# Recognition of a Paracoccus DUF6894 protein by an antibody Fv

The binder covered a surface of strands and loops, rich in charged side chains, on a DUF6894 family protein from an unclassified Paracoccus. The target sequence may represent one domain of that protein.

Target: MPRYFFDIDDGTRLIEDDTGLDLPDSQSARRMAIAVLPPIARDVMPNGDRQCVSVLVRDARDAPVFRARLELVAEWLDRSAA

Starting Fv: VH: EVQLVQSGPELKKPGASVKVSCKASGYTFTDYYMNWVRQAPGQGLEWMGWIDTKTGETTYADDFKGRFVFSLDTSVSTAYLQISSLKAEDTAVYYCERPPTPTNWGQGTLVTVSS VL: DIQVTQSPSSLSASVGDRVTITCITSTDELVYLNWYQQKPGKVPKLLISGATRLKPGVPSRFSGSGSGTDFTLTISSLQPEDVATYYCLQTTEDGSTFGQGTKVEIK

Folding the sequences together gives this model.
Amino acid sequence: MPRYFFDIDDGTRLIEDDTGLDLPDSQSARRMAIAVLPPIARDVMPNGDRQCVSVLVRDARDAPVFRARLELVAEWLDRSAA
Amino acid sequence: EVQLVQSGPELKKPGASVKVSCKASGYTFTDYYMNWVRQAPGQGLEWMGWIDTKTGETTYADDFKGRFVFSLDTSVSTAYLQISSLKAEDTAVYYCERPPTPTNWGQGTLVTVSS
Amino acid sequence: DIQVTQSPSSLSASVGDRVTITCITSTDELVYLNWYQQKPGKVPKLLISGATRLKPGVPSRFSGSGSGTDFTLTISSLQPEDVATYYCLQTTEDGSTFGQGTKVEIK
Repeated sequence: MPRYFFDIDDGTRLIEDDTGLDLPDSQSARRMAIAVLPPIARDVMPNGDRQCVSVLVRDARDAPVFRARLELVAEWLDRSAA
Repeated sequence: EVQLVQSGPELKKPGASVKVSCKASGYTFTDYYMNWVRQAPGQGLEWMGWIDTKTGETTYADDFKGRFVFSLDTSVSTAYLQISSLKAEDTAVYYCERPPTPTNWGQGTLVTVSS
Repeated sequence: DIQVTQSPSSLSASVGDRVTITCITSTDELVYLNWYQQKPGKVPKLLISGATRLKPGVPSRFSGSGSGTDFTLTISSLQPEDVATYYCLQTTEDGSTFGQGTKVEIK
């Protein structure tokens, strides 16, 4: 099975995966990357009006193959409230 | 603990061949690709290509398609770079390097080609 | 092949100066960018991975930034031991490409 590496940026820390995970294909790596974002966002959001949690999937070539992110964007639409 | 130990320096005449070895230790050899990088004297780094240590499948940068051949002996966790029909412009330090990040570099192998 | 343009090719600065080195990639596709430091006769040393991740043991005066096609290595306060040649490395699924290098010297 190909090995994929999952680098996570939770808005405060960049965590580089130096172990990796063996998965059948890149579609499995994509599903894994998307699936890990909601739990991380729950743990670190909210923190301000704009925040991003992202994952970069790299393969055994150190080549990026997939990226996913969850972004919180909040804004006042009534300037008197700001 | 990850180490890449390359073979010693080589002095060759034009038209000869050379085979540089890169022995890996401290990790599962077939879990990671191996890169080869060239640096001619006083020049920058050049990516030569990579080899899939699991399958032996190779990719060469355009300038290195032809006389440059990557190979493996997985039984001894070793990658090889062979250069045939050596030319004076092949004089350089040749590095092996393991992606992904964090990376590890071999110490380099100086190949000198002179008449 | 993907092209990387690194600038400047050389620079000379005083101790304590802020130094900025840039790499511009020929593609805005998914790119993994690393920064290396190389001193004469030494193997390259990885400073920054994934554009922004400072490697353990690298002084905090080094930082990386950028996304898309424009990437920057910054030395906030140049020190004598930072005299070296710096390279970016761009990796995609098609292969890798080094920048031309930036030689950094002290005035």

All structures and binding outcomes were estimated by computation, and none was measured. Numbering runs sequentially along each chain shown. Binder residues are labelled heavy or light, and unlabelled residues belong to the target. Each step was compared with the parent sequence, the best design up to that point.

Step 1. Within the binder, heavy p.Asp31Gly with light p.Thr92Tyr decreased predicted affinity, and the parent sequence was kept. Heavy Asp31, in CDR-H1, had formed a salt bridge with Arg3, which glycine cannot do. Light Thr92, in CDR-L3, had only grazed Ala63 and Pro64. The variant could not be placed reliably on the target, so lost charge pairing and added bulk both remained possible causes.

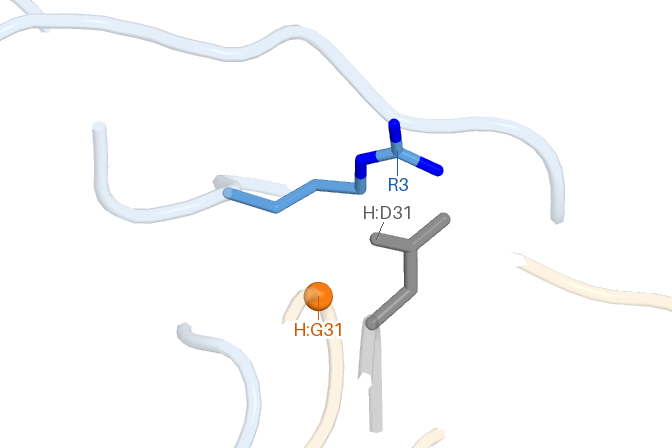
Heavy p.Asp31Gly beside Arg3, with the old side chain gray, the new one orange and target residues blue. In every panel, a dashed line is a polar contact in that particular model; a bond that most other predictions lack is treated as absent in the text.

Step 2. It would seem that heavy p.Tyr33Phe with light p.Lys55Arg left predicted affinity higher, and both were carried forward. Heavy Phe33 still packed against Ala60 and Arg61, although the backbone hydrogen bond to Ala60 disappeared. In CDR-L2, light Arg55 kept the lysine's salt bridge to Glu16 and also reached Asp18. Its broad guanidinium group may have suited this acidic loop, but neither substitution was tested alone.

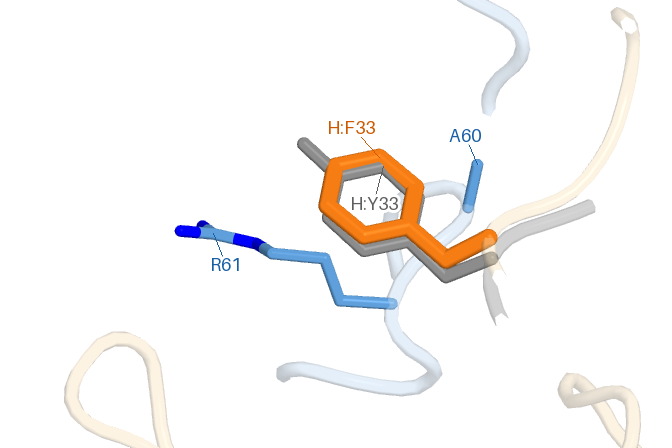
Heavy p.Tyr33Phe beside Ala60 and Arg61.

Step 3. The binder with heavy p.Tyr32Glu, p.Lys54Tyr and p.Pro100Tyr was expected to bind far less avidly than the parent sequence, and was set aside. No dependable complex emerged. Heavy Tyr32 had made little contact, heavy Lys54 had hydrogen-bonded to the Met1 backbone, and heavy Pro100 had rested against Phe5 and Asp62. Replacing that compact proline may have disturbed CDR-H3, while the glutamate may have been repelled by the acidic loop.

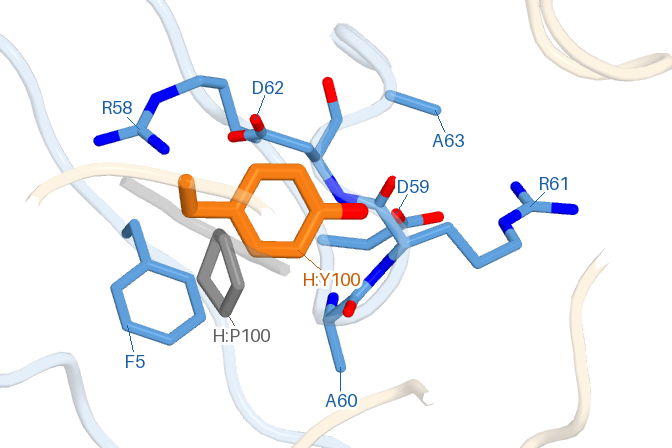
Heavy p.Pro100Tyr, laid onto the parent's pose, near Phe5 and the stretch from Arg58 to Ala63.

Step 4. Heavy p.Tyr32Arg with light p.Thr92Asn left predicted binding essentially unchanged, and the parent sequence stood. Where the tyrosine had brushed Arg3, Phe5 and Thr19, heavy Arg32 packed on Phe5 and engaged Asp18 through a salt bridge and a hydrogen bond to its backbone. Light Asn92 stayed peripheral. Light Arg55 lost Asp18 and light Tyr32 lost its hydrogen bond to Glu16, perhaps offsetting the gains.

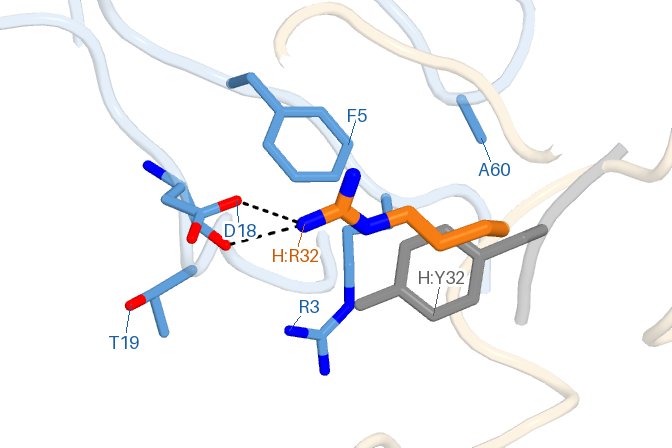
Heavy p.Tyr32Arg among Arg3, Phe5, Asp18, Thr19 and Ala60.

Step 5. The variant with heavy p.Tyr32Arg and p.Trp50Tyr, modelled in complex with the target, was seemingly a much stronger binder, and became the parent sequence. Heavy Arg32 again engaged Phe5 and Asp18, while heavy Tyr50, in CDR-H2, packed on Arg61 as tryptophan had. The heavy Thr101 backbone gained a hydrogen bond to Arg58, and heavy Lys54 again paired with Asp22, as in step 4. The contrast with that step suggested a benefit from the smaller ring, although the variants also differed at light position 92.

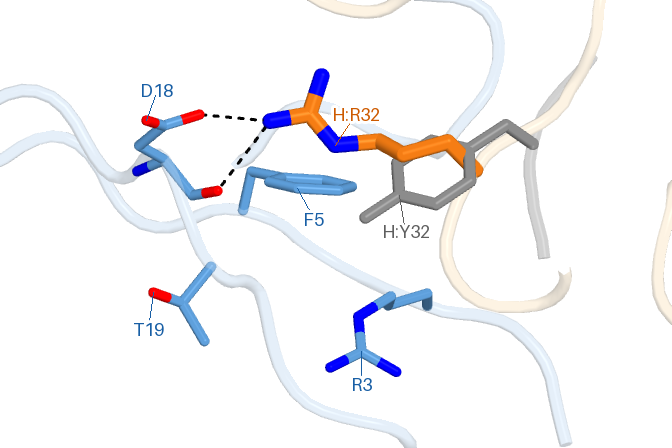
Heavy p.Tyr32Arg with Arg3, Phe5, Asp18 and Thr19.

Step 6. Within the binder, heavy p.Thr101Leu with p.Pro102Trp sharply decreased predicted affinity, and neither was retained. Heavy Thr101 had hydrogen-bonded to Asp62 through its side chain, and to Arg58 and Asp62 through its backbone. Heavy Pro102 had lain against Glu16 and Asp18. The binding arrangement became uncertain, possibly because larger hydrophobic residues fitted poorly against this charged patch.

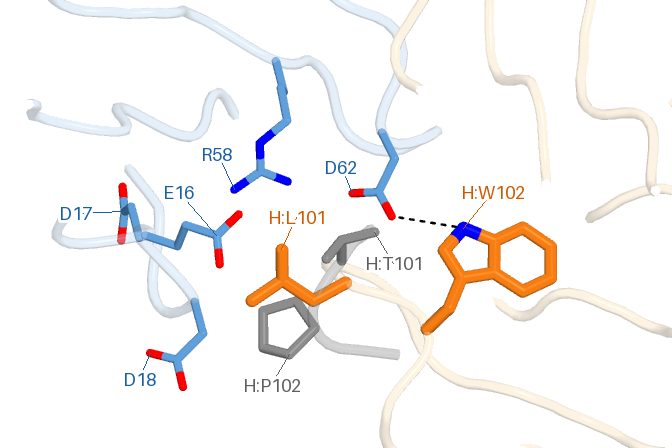
Heavy p.Thr101Leu and p.Pro102Trp near Glu16, Asp17, Asp18, Arg58 and Asp62.

Step 7. It would seem that heavy p.Asp31Glu with p.Tyr50Gln left predicted affinity much lower, so the parent sequence remained. Heavy Glu31 preserved the salt bridge to Arg3, and heavy Gln50 still touched Arg61. The contacts therefore did not explain the decline. One possibility was that a flexible amide supported the arginine less well than a flat aromatic ring.

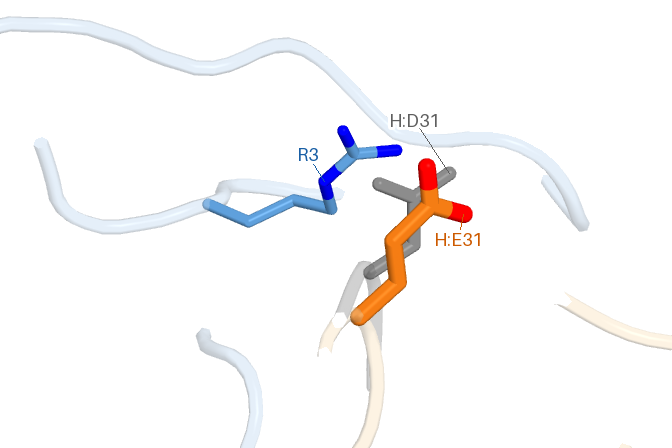
Heavy p.Asp31Glu beside Arg3.

Step 8. The binder with heavy p.Arg32Tyr and light p.Arg55Tyr was expected to bind much less avidly than the parent sequence, and was discarded. Its position on the target was unresolved. The arginines had paired with Asp18 and Glu16, respectively, so removing both probably left the acidic loop short of positive partners.

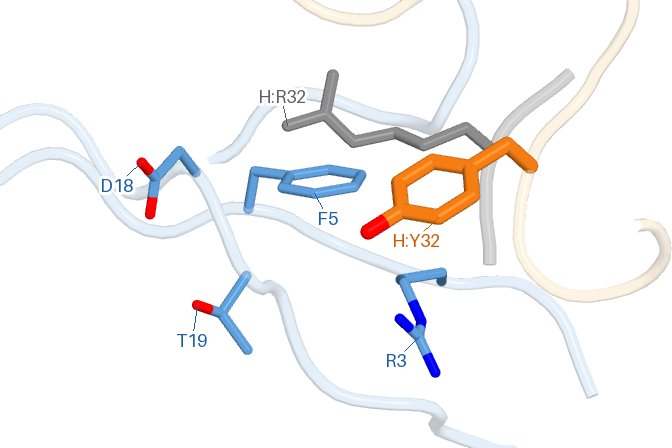
Heavy p.Arg32Tyr near Arg3, Phe5, Asp18 and Thr19.

Step 9. Heavy p.Tyr50Ser with light p.Asn34Glu greatly weakened predicted binding, and the pair was dropped. No reliable placement was found. Serine removed the ring that had lain against Arg61. In CDR-L1, light Asn34 had been at the edge of contact with Asp62, where a glutamate would bring like charges together. Either change could have been responsible.

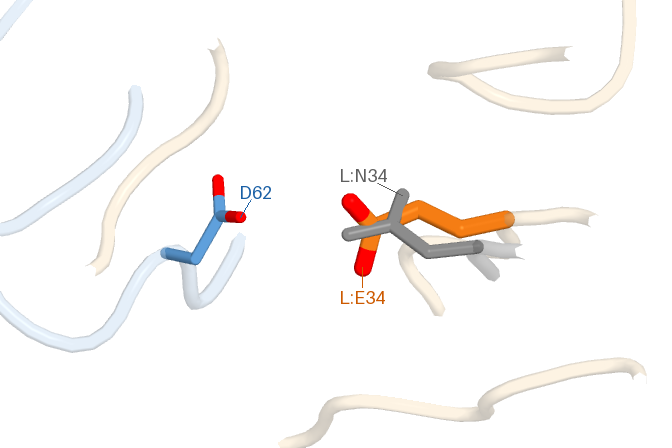
Light p.Asn34Glu beside Asp62.

Step 10. The variant with light p.Leu30Trp, p.Ser49Tyr and p.Thr92Ile was seemingly a far weaker binder when modelled, and was not kept. In the framework, light Tyr49 gained packing on Leu14 and Glu16 and a hydrogen bond to Glu16, but light Arg53 lost its salt bridge to Asp7. Light Trp30 only skimmed Pro64, on which leucine had packed, and light Ile92 remained marginal. The larger residues may have displaced useful neighbours.

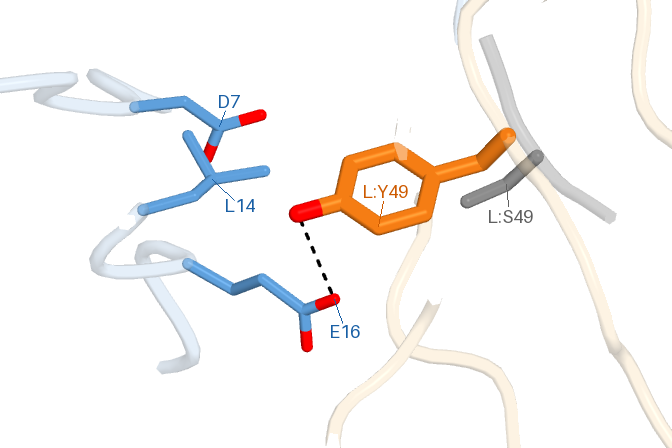
Light p.Ser49Tyr near Asp7, Leu14 and Glu16.

Step 11. Within the binder, heavy p.Lys54Tyr and p.Pro102His with light p.Thr91Leu greatly decreased predicted affinity, and the parent sequence was retained. Heavy Lys54 had paired with Asp22 despite the nearby positive charge of Arg3. Heavy Pro102 had contacted Glu16 and Asp18, and light Thr91 had packed on Asp62 and Ala63. Without a trustworthy model of the complex, the loss could not be traced to any one site.

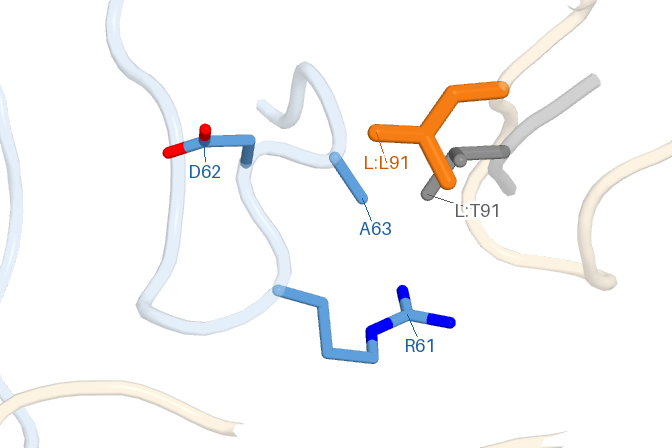
Light p.Thr91Leu near Arg61, Asp62 and Ala63.

Step 12. It would seem that light p.Leu30Phe, p.Thr92Asn and p.Gly95Pro left predicted affinity higher, and all three were carried forward. Light Phe30 extended the leucine's packing on Pro64 to Leu56 and Arg67, and light Asn92 settled against Pro64. Light Pro95 made no lasting contact but may have stiffened CDR-L3. In that loop, light Thr91 gained a hydrogen bond to the Asp62 backbone, and light Asp94 formed a salt bridge with Arg61 as light Glu93 lost its backbone bond there. Individual contributions were not separable.

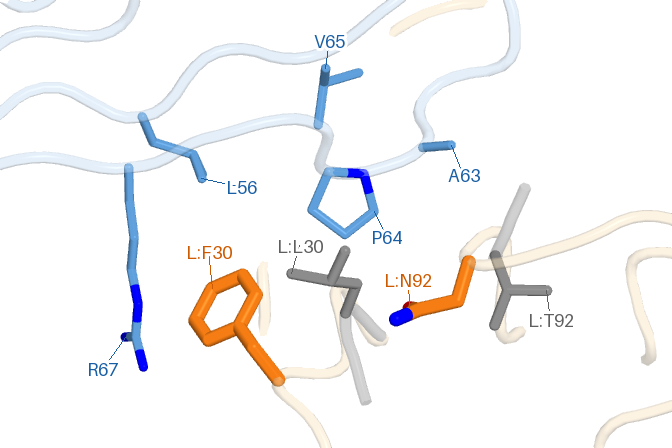
Light p.Leu30Phe and p.Thr92Asn near Leu56, Ala63, Pro64, Val65 and Arg67.

Step 13. The binder with heavy p.Arg32Ala and p.Thr101Lys was expected to bind far less avidly than the parent sequence, and was set aside. Heavy Ala32 gave up Phe5 and the Asp18 backbone. Heavy Lys101 lost the threonine's hydrogen bonds to Arg58 and Asp62 and formed no salt bridge, despite the surrounding acids. Complementary charge apparently could not make up for lost fit.

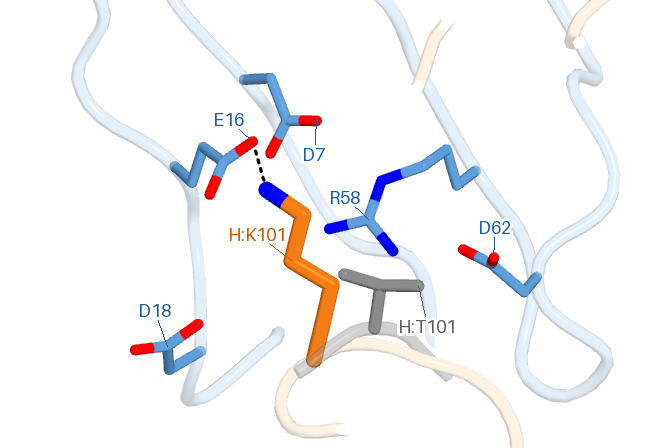
Heavy p.Thr101Lys among Asp7, Glu16, Asp18, Arg58 and Asp62.

Step 14. Heavy p.Pro100Glu with light p.Ser49Thr markedly weakened predicted binding, and neither was adopted. Heavy Glu100 lost the proline's packing on Phe5 and Ala60 and placed a negative charge beside Asp62. The adjacent heavy Thr101 lost its hydrogen bonds to Arg58 and Asp62. Light Thr49, like the serine, scarcely reached Glu16, which made the glutamate the likelier cause.

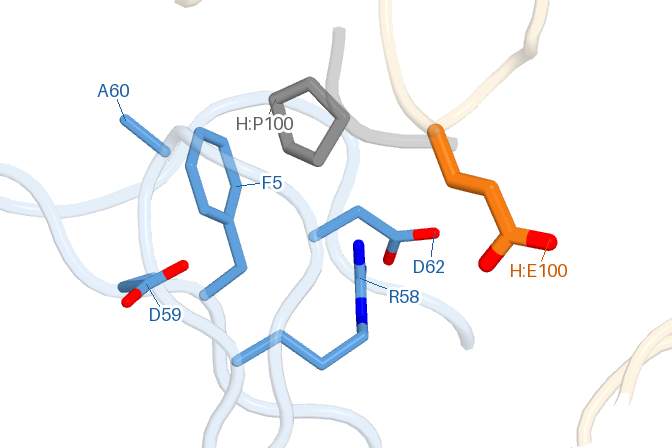
Heavy p.Pro100Glu near Phe5, Arg58, Asp59, Ala60 and Asp62.

Step 15. The variant with light p.Arg55Lys and p.Asn92Trp, modelled with the target, was seemingly a much weaker binder, and the parent sequence stood. Light Lys55 kept the salt bridge to Glu16, and light Trp92 still packed on Pro64. However, light Phe30 lost Leu56, light Tyr32 lost Arg58, and heavy Pro100 lost Ala60. The bulky indole may have shifted the surrounding loops.

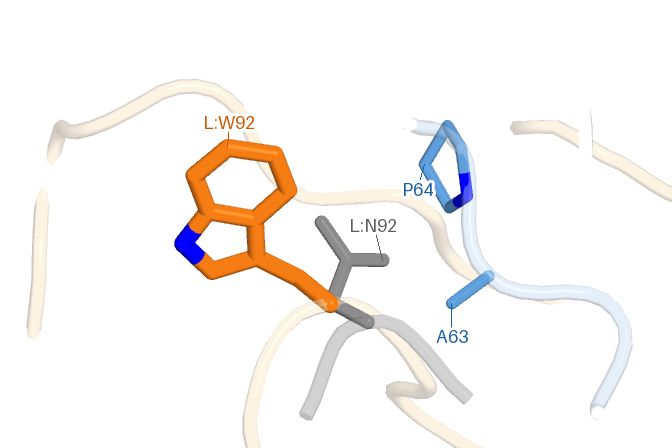
Light p.Asn92Trp beside Ala63 and Pro64.

Step 16. Within the binder, heavy p.Pro99Leu with p.Thr101Tyr sharply decreased predicted affinity, and both were discarded. Heavy Leu99 packed on Arg61, which the proline had only brushed. Heavy Tyr101 hydrogen-bonded to Asp7 and kept the backbone bond to Asp62, but lacked the threonine's side-chain bond to Asp62 and backbone bond to Arg58. Light Tyr32 also lost its packing on both residues. The new contacts apparently did not compensate for this disturbance.

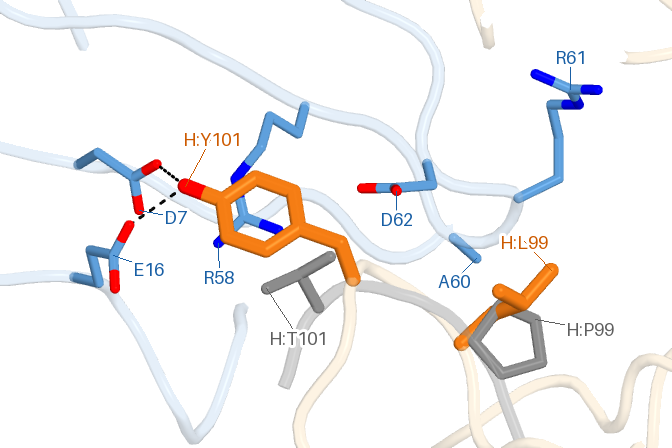
Heavy p.Pro99Leu and p.Thr101Tyr near Asp7, Glu16, Arg58, Ala60, Arg61 and Asp62.

Step 17. It would seem that heavy p.Asp31Asn with light p.Thr91Ile left predicted affinity lower, and the parent sequence was kept. Heavy Asn31 exchanged the salt bridge to Arg3 for a neutral hydrogen bond. Light Ile91 packed on Asp62 and Ala63 but had no hydroxyl to offer the Asp62 backbone. Both substitutions were similar in shape to the residues they replaced, suggesting that the lost charge, the lost hydroxyl or both had mattered.

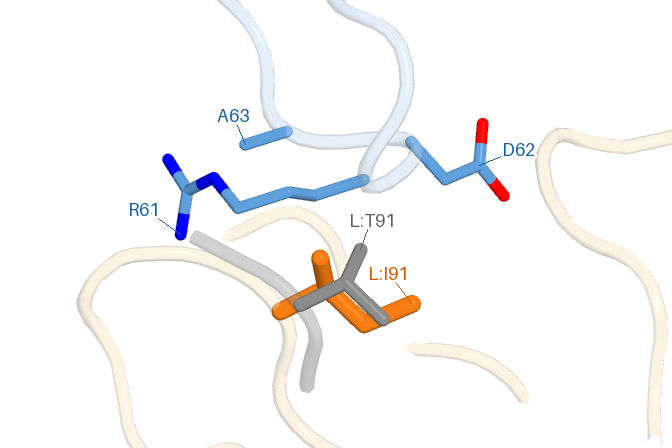
Light p.Thr91Ile beside Arg61, Asp62 and Ala63.

The best design was that of step 12, which gave a confidently modelled interface and was predicted to bind far more strongly than the starting Fv. It carried heavy p.Tyr32Arg, p.Tyr33Phe and p.Trp50Tyr, with light p.Leu30Phe, p.Lys55Arg, p.Thr92Asn and p.Gly95Pro.

Final Fv: VH: EVQLVQSGPELKKPGASVKVSCKASGYTFTDRFMNWVRQAPGQGLEWMGYIDTKTGETTYADDFKGRFVFSLDTSVSTAYLQISSLKAEDTAVYYCERPPTPTNWGQGTLVTVSS VL: DIQVTQSPSSLSASVGDRVTITCITSTDEFVYLNWYQQKPGKVPKLLISGATRLRPGVPSRFSGSGSGTDFTLTISSLQPEDVATYYCLQTNEDPSTFGQGTKVEIK

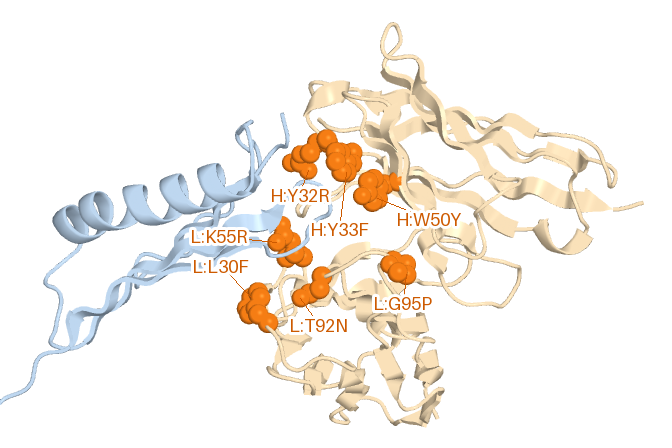
The whole final complex, with the target pale blue, the binder pale orange and side chains that differ from the start as orange spheres.

Because substitutions were always combined, the preferences at individual positions remained inferences. Around Asp62, the predictions favored compact residues: heavy Pro100 and Pro102 flanking heavy Thr101, with light Thr91 and Asn34 supplying further hydrogen bonds. They favored aromatic rings of moderate size on either side, with heavy Phe33 and Tyr50 against Arg61, and light Phe30 and Tyr32 against Leu56 and Pro64. A small polar residue suited light position 92.

Across the charged surface, the predictions favored arginine at heavy position 32, against Phe5 and Asp18, and at light positions 53 and 55, facing Asp7 and Glu16. Heavy Lys54 complemented Asp22, while heavy Asp31 and light Asp94 complemented Arg3 and Arg61. They disfavored variants that put acids beside Asp62, enlarged CDR-H3 residues, removed the ring at heavy position 50, or placed bulky hydrophobic side chains at light positions 91 and 92, even when those variants made new contacts.